Nanobody variants against the Clp protease adapter ClpS

The target was the bacterial ATP-dependent Clp protease adapter protein ClpS: MSLNEPSIKQRTSSKVEKKEGYPPMYRVVLHNDDYTTMEFVVQILITVFGKSLEKASIIMLNIHKQGKGICGSYTREVAETKVNTVHHLAREQGFPLKSTMEKE

The starting nanobody, numbered sequentially rather than by an antibody scheme, was: EVQLVESGGGLVKPGGSLRLSCAASGFTFSLYAMAWFRQAPGKEREFVSAIDLTENTKYADSVKGRFTISRDNAKNSLYLQMNSLRAEDTAVYYCARGASSSLITAIEGGDYWGQGTLVTVSS

In silico complex, binder last:
Amino acid sequence: MSLNEPSIKQRTSSKVEKKEGYPPMYRVVLHNDDYTTMEFVVQILITVFGKSLEKASIIMLNIHKQGKGICGSYTREVAETKVNTVHHLAREQGFPLKSTMEKE
Amino acid sequence: EVQLVESGGGLVKPGGSLRLSCAASGFTFSLYAMAWFRQAPGKEREFVSAIDLTENTKYADSVKGRFTISRDNAKNSLYLQMNSLRAEDTAVYYCARGASSSLITAIEGGDYWGQGTLVTVSS
């Protein structure tokens, strides 16, 4: 490590160790299961992920056919919020829908 | 209100054919797995066939090769083509909706059922 360790220190105001210009991005994924209805999945894609009905339907079919579908790419904190929101809404309806996030 | 209304039952001779229809309303038909069940007099209701939203299908062993399930999402309709009918196919046939898009929820027995249509296979 040279003189500048990320994570780190300086900045009196310290923002400097954040990699300027580029926060890491995370893709948010929905996973298929046998009991969550596809109506609910489409509703989540529209309301949480901002998809049009057409795009939501395409992603929903990918989830059904391939076991998962990518819903969008976000900064870490936004992706975490999206995942948590999906789980909250799904459990309110009694669905086991699972969402995950992964670094791009 | 979810409604499923079967039609197409009737009297047919052994070796004959019938096509059953199920008209669905009150839900987004294309997003649900659907199934046919049947119940012969004095017997428990049994699974016949299921189809999911991408048209993957499952059949009971007793009907494989003779029955074909299909769906028409534009008409909100489920079908069962029954060929090479036998006396043991005599039953009331029921349309059922799975609880989700997954075949297993239709195979397990639906959350909504029609009133049934009678098929009699007799000389």

All structures and effects described here were predicted, not measured, and real binding may differ.

Candidate 1. As a result of T28Y and E108M, predicted affinity toward the target fell. The binder's Thr28 in CDR1 had hydrogen-bonded to target Glu39, and its Glu108 in CDR3 to target Tyr35. The variant could not be placed on ClpS with confidence, so its contacts were unknown, and this candidate alone could not divide the blame between the substitutions.

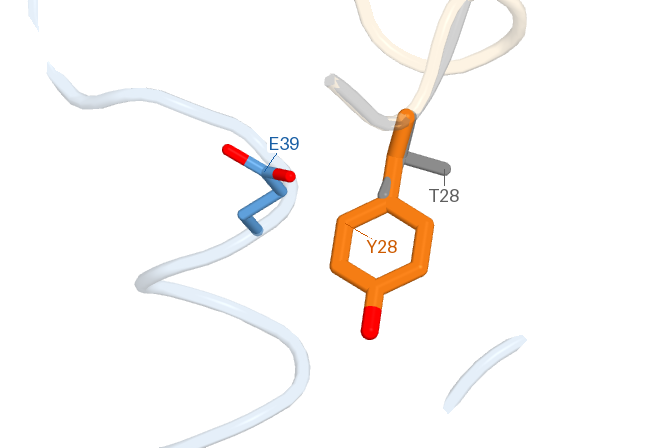
T28Y near target Glu39, with the variant laid onto the earlier pose; the old side chain is gray, the new one orange and the target's residues blue. Each close-up shows one of several predicted models, with close polar atoms joined by dashes; the text follows the consensus of the predictions, so the two can differ.

Candidate 2. The bottom line on S102K was poorer predicted binding. Ser102 in CDR3 had rested against target Asp34 and hydrogen-bonded to it. Lysine might seem a natural partner for an aspartate, yet no reliable binding mode emerged. The position probably suited a short hydroxyl group better than a long, charged side chain.

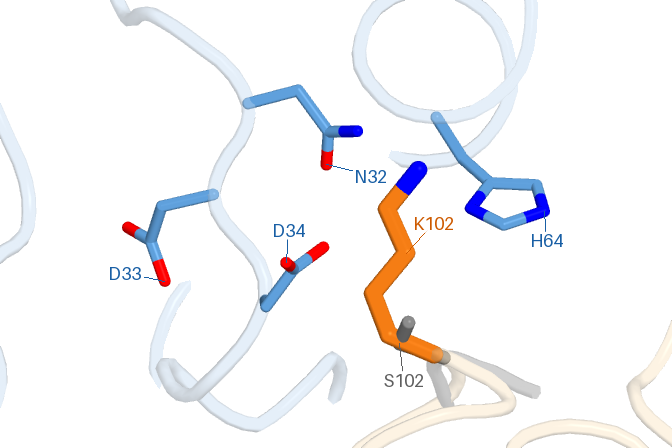
S102K with target Asn32, Asp33, Asp34 and His64.

Candidate 3. Placing T54E and S100Q in the binder weakened its modelled binding. Thr54 in CDR2 had lain against target His64 and Lys65, while Ser100 in CDR3 had touched target Tyr35 and hydrogen-bonded to the backbone of Asp34. Either longer side chain may have crowded a close fit, but the new complex was too uncertain to tell.

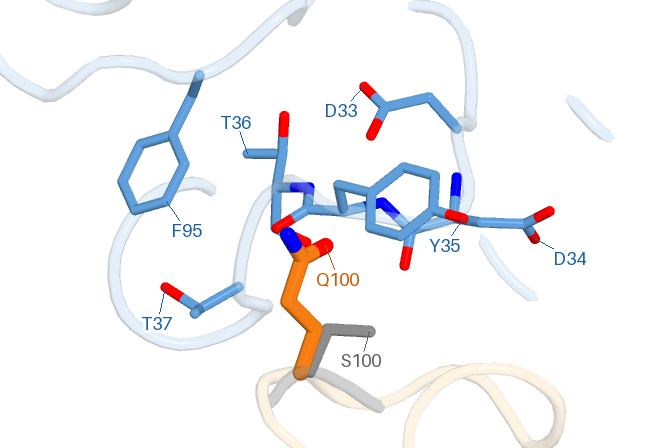
S100Q overlaid on the earlier pose, with target Asp33 through Thr37 and Phe95.

Candidate 4. With D52N, predicted binding deteriorated relative to the best design so far. Asp52 in CDR2 had only grazed target His64, and the variant had no dependable pose. Asparagine keeps roughly the same shape without the negative charge, so the charge may have mattered, although such a faint contact did not explain the loss.

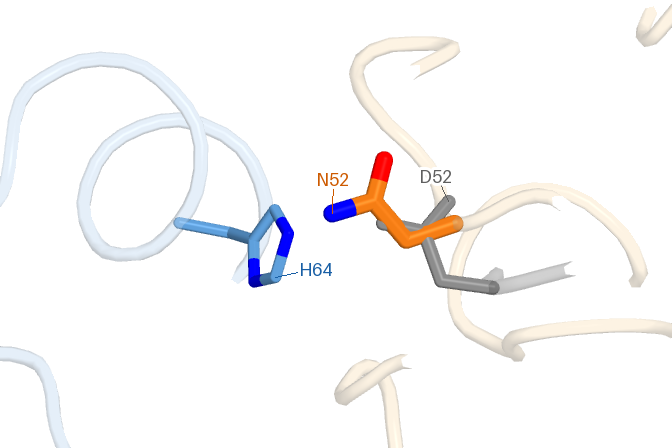
D52N beside target His64.

Candidate 5. Once T28Y and S102K were made, the computed interaction with the target was undermined. They replaced the binder's hydrogen-bonding partners for target Glu39 and Asp34, respectively, and left its placement unresolved. Because S102K had already been unfavorable alone, the result said little about tyrosine at binder position 28.

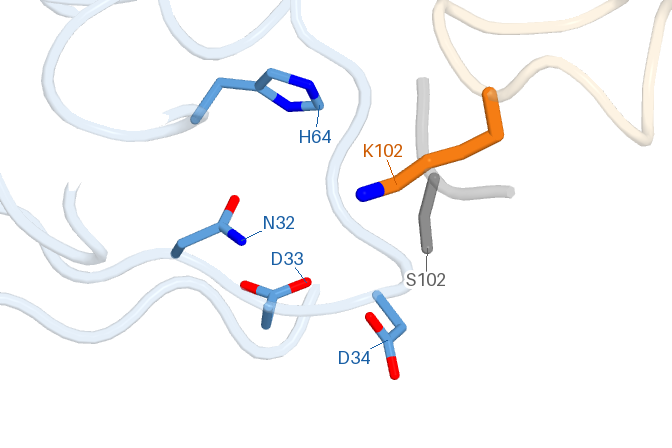
The S102K substitution of this pair, with target Asn32, Asp33, Asp34 and His64.

Candidate 6. When the binder took on T54S and S102R, its engagement with the target was predicted to be impaired. The first removed a methyl group beside target His64 and Lys65, and the second put a long cation in place of the serine bonded to target Asp34. No trustworthy pose resulted. The outcome echoed S102K, though T54S could also have contributed.

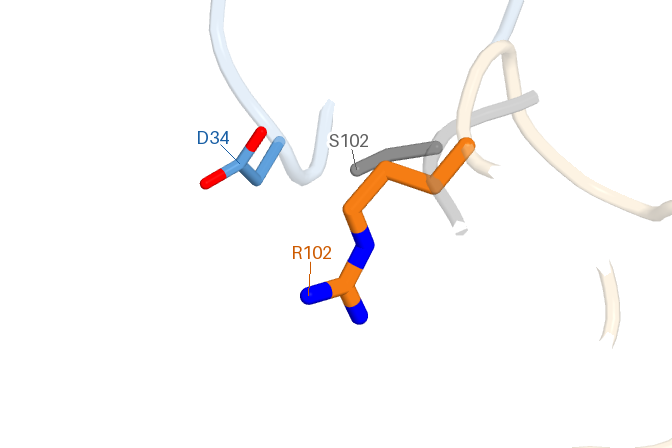
S102R beside target Asp34.

Candidate 7. As a result of Y32F, computed affinity declined. Tyr32 in CDR1 had both leaned on target Glu39 and hydrogen-bonded to it, whereas the variant could not be positioned reliably. Phenylalanine keeps the ring and lacks only the hydroxyl, which suggested that the hydrogen bond was an important part of this tyrosine's contribution.

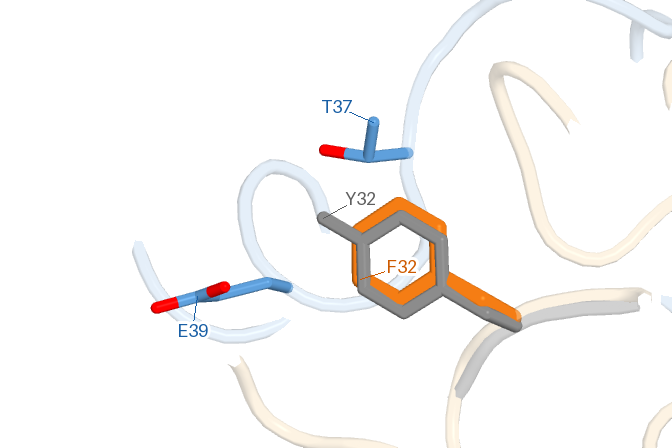
Y32F with target Thr37 and Glu39.

Candidate 8. The verdict on T54D was poorer predicted binding. Binder Thr54 had sat against target His64 and Lys65, where an acid might look attractive, but the aspartate variant gave no convincing complex. Threonine's compact, uncharged, branched shape may have suited that helical surface, in keeping with the earlier candidates containing T54E and T54S.

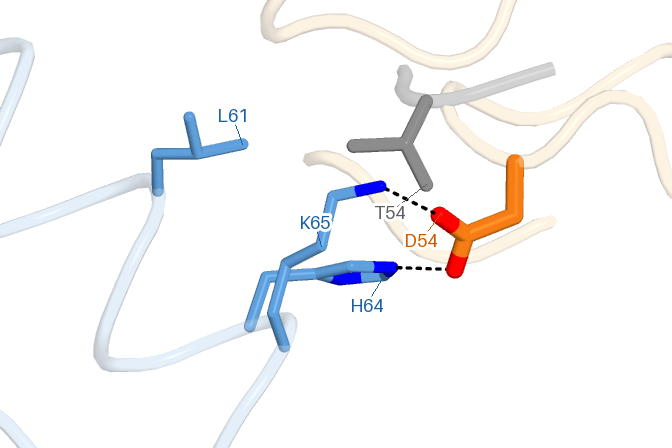
T54D with target Leu61, His64 and Lys65.

Candidate 9. Introducing L31F into CDR1 strengthened modelled binding. Leucine had contacted only target Glu39, while phenylalanine also reached Met38 and Met60, and the binder's Leu53 gained a contact with target Met38. The broader ring probably helped by covering the two methionines, whose flexible, sulfur-containing side chains fit well against aromatic faces. L31F was carried forward.

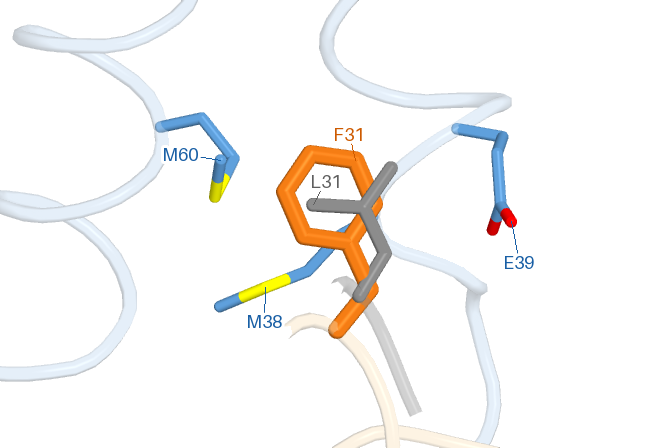
L31F with target Met38, Glu39 and Met60.

Candidate 10. With I104L, predicted binding stayed about level with the best design so far. Both isomers at this CDR3 position lay against target Asp34. Elsewhere, binder Asp52 gained a hydrogen bond to target His64, and binder Thr54 gained packing against it. Binder Leu53, however, parted from target Met38, and binder Glu108 lost its bond to target Tyr35. These shifts may have cancelled out, and Ile104 was retained.

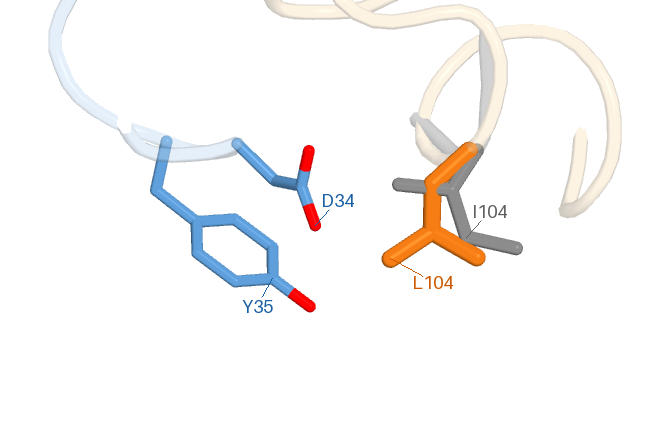
I104L with target Asp34 and Tyr35.

Candidate 11. Once S100Y was made, the modelled interaction was severely undermined. The binder's Ser100 had hydrogen-bonded to the backbone of target Asp34, which demands a close approach, and had touched Tyr35. The variant had no credible pose. A bulky ring probably could not fit so near the target's loop, a reading also consistent with the candidate containing S100Q.

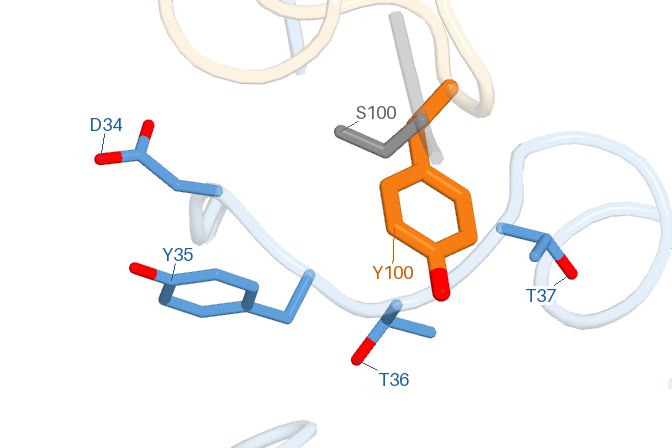
S100Y with target Asp34, Tyr35, Thr36 and Thr37.

Candidate 12. When the binder took on L53M, its predicted engagement was enhanced. Methionine at this CDR2 position contacted target Met38 and His64, just as leucine had. Binder Thr54 gained packing against target His64, while binder Ser101 lost its contact with target Met38. These contacts did not clearly explain the gain, though an unbranched side chain may have settled more easily between the helices. L53M was kept alongside L31F.

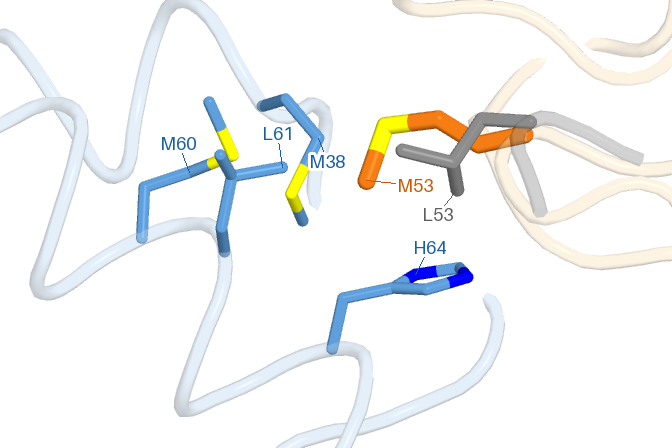
L53M with target Met38, Met60, Leu61 and His64.

Candidate 13. As a result of E108M, predicted affinity dropped. The binder's Glu108 had hydrogen-bonded to target Tyr35, whereas methionine found no lasting partner, although binder Met53 gained a contact with target Met60. The missing bond was a tempting explanation, but I104L had lost it without a net cost, so the cause remained uncertain. Glu108 stayed.

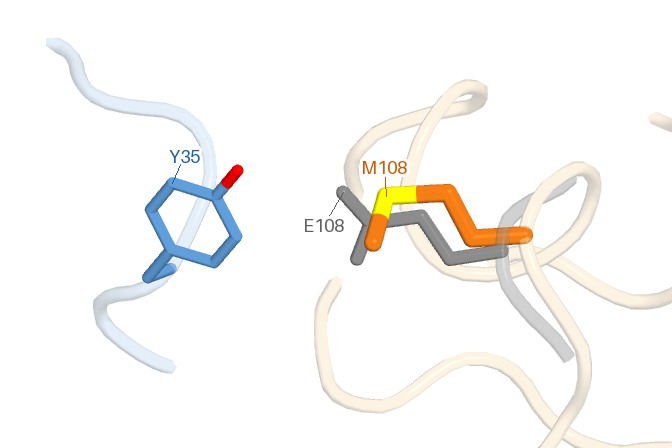
E108M beside target Tyr35.

Candidate 14. The bottom line on A99N was essentially unaffected predicted binding. Alanine and asparagine alike only brushed target Thr37, suggesting that this CDR3 position contributed little directly. Binder Met53 picked up target Met60, and the bond from binder Glu108 to target Tyr35 disappeared, again with no net penalty. The substitution was not adopted.

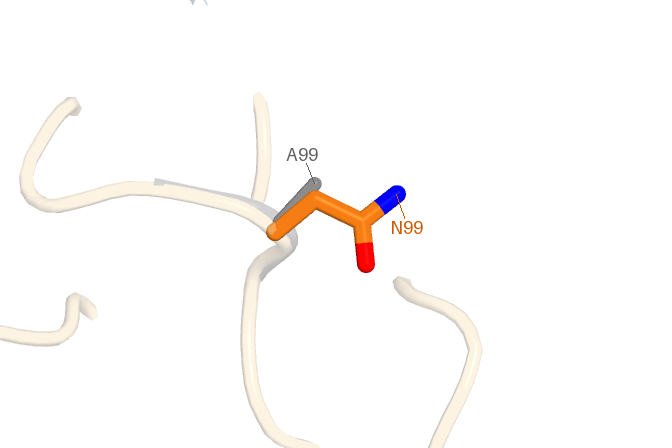
A99N, with no target residue near enough to be drawn.

Candidate 15. Putting D52L into the binder greatly weakened computed binding. Asp52 had made no persistent target contact in the best design so far, yet the leucine variant could not be confidently placed. The contacts offered no explanation. Taken with D52N, the result hinted that the aspartate supported the shape of the binder's own loops.

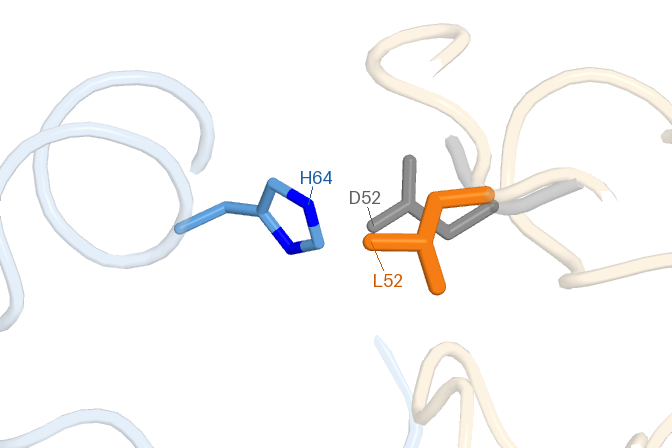
D52L superimposed on the earlier pose, near target His64.

Candidate 16. With S101A and T105R, both in CDR3, predicted binding improved on the best design so far. Binder position 101 traded a hydrogen bond to target His64 for nonpolar contact with Met38. Where Thr105 had touched only target Tyr35, arginine also reached Asp34, whose charge it may have complemented. Binder Met53 gained target Met60, and binder Glu108 lost its bond to target Tyr35. Both substitutions were carried forward, and neither could be credited separately.

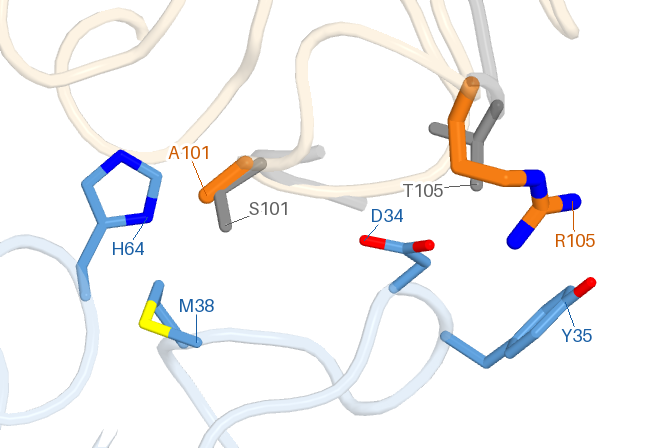
T105R and S101A with target Asp34, Tyr35, Met38 and His64.

Candidate 17. Once D52L and S102R were made, the predicted interaction was badly undermined. Binder Asp52 had lightly touched target His64, and binder Ser102 had held its hydrogen bond to target Asp34. The new arrangement was too uncertain to read. D52L had been very damaging alone, so any added cost from the arginine could not be established.

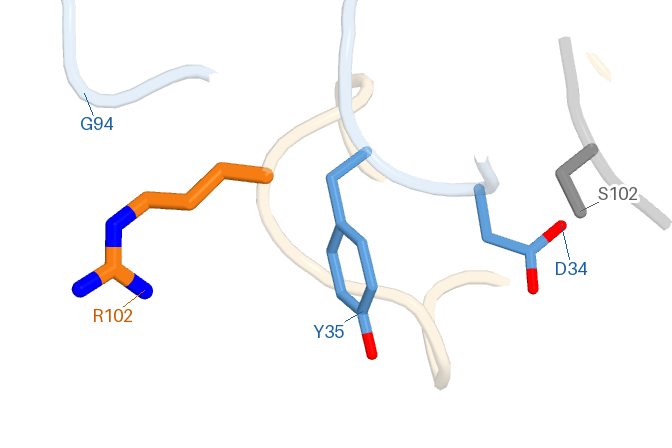
S102R laid onto the earlier pose, with target Asp34, Tyr35 and Gly94.

Candidate 18. When the binder took on T28N, its engagement was expected to be roughly preserved. Thr28 had hydrogen-bonded to target Glu39 in the starting design but by now only skimmed it, as did asparagine. This apparently peripheral position tolerated another small polar residue without benefit, and threonine was retained.

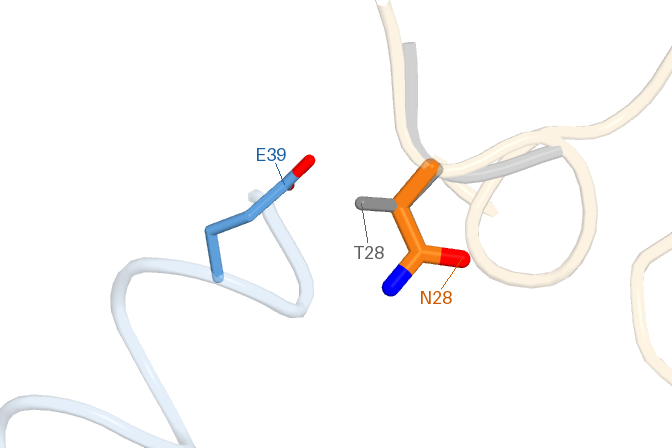
T28N beside target Glu39.

Candidate 19. As a result of M53Q and A101Q, predicted affinity fell steeply. Binder Met53 had nestled against target Met38, Met60, Leu61 and His64, and binder Ala101 against Met38. The variant yielded no reliable complex. Polar amides were probably ill suited to this largely nonpolar patch, and glutamine may also have been too large at position 101, but the two effects were not separated.

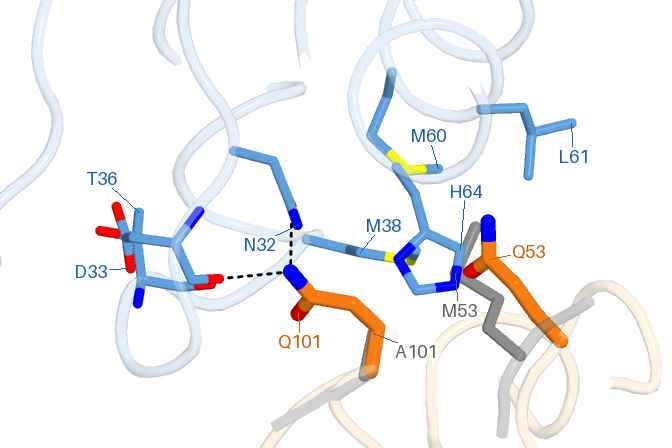
M53Q and A101Q among target residues including Met38, Met60, Leu61 and His64.

The best design overall was candidate 16, carrying L31F, L53M, S101A and T105R. It had a confidently modelled interface and was predicted to bind far better than the start. Its sequence was: EVQLVESGGGLVKPGGSLRLSCAASGFTFSFYAMAWFRQAPGKEREFVSAIDMTENTKYADSVKGRFTISRDNAKNSLYLQMNSLRAEDTAVYYCARGASASLIRAIEGGDYWGQGTLVTVSS

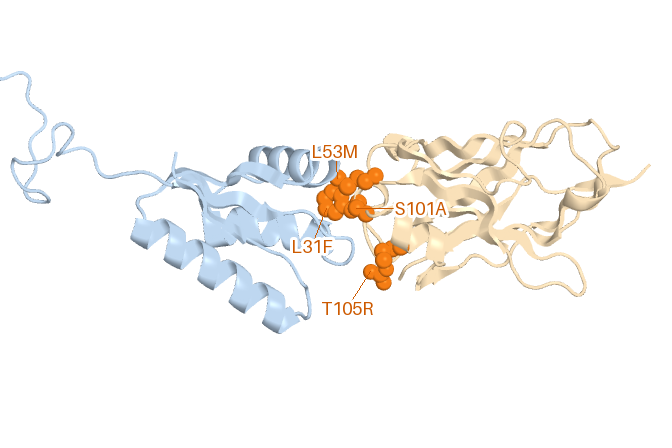
The whole final complex, with the target pale blue, the binder pale orange and the side chains that differ from the start as orange spheres.

The predictions favored a binder that covered the target's helical patch of Met38, Met60 and Leu61 with nonpolar side chains. Phenylalanine at binder position 31 and methionine at 53 each outperformed leucine. Alanine at 101 joined that patch, while arginine at 105 lay against the target's Asp34 and Tyr35, although these two were supported only as a pair.

Around this core, the predictions favored closely fitted polar residues. On the binder, these were Tyr32 with its hydroxyl for target Glu39, small serines at 100 and 102 for hydrogen bonds to target Asp34, and Thr54 against target His64 and Lys65. The binder's Asp52 and Glu108 were also preferred to the replacements tried, for reasons their contacts did not settle.

The changes to avoid, by these predictions, were bulky or long side chains at binder positions 100 and 102, even with a complementary charge, along with an acid at 54, glutamines together at 53 and 101, and removal of either the Tyr32 hydroxyl or the Asp52 carboxylate.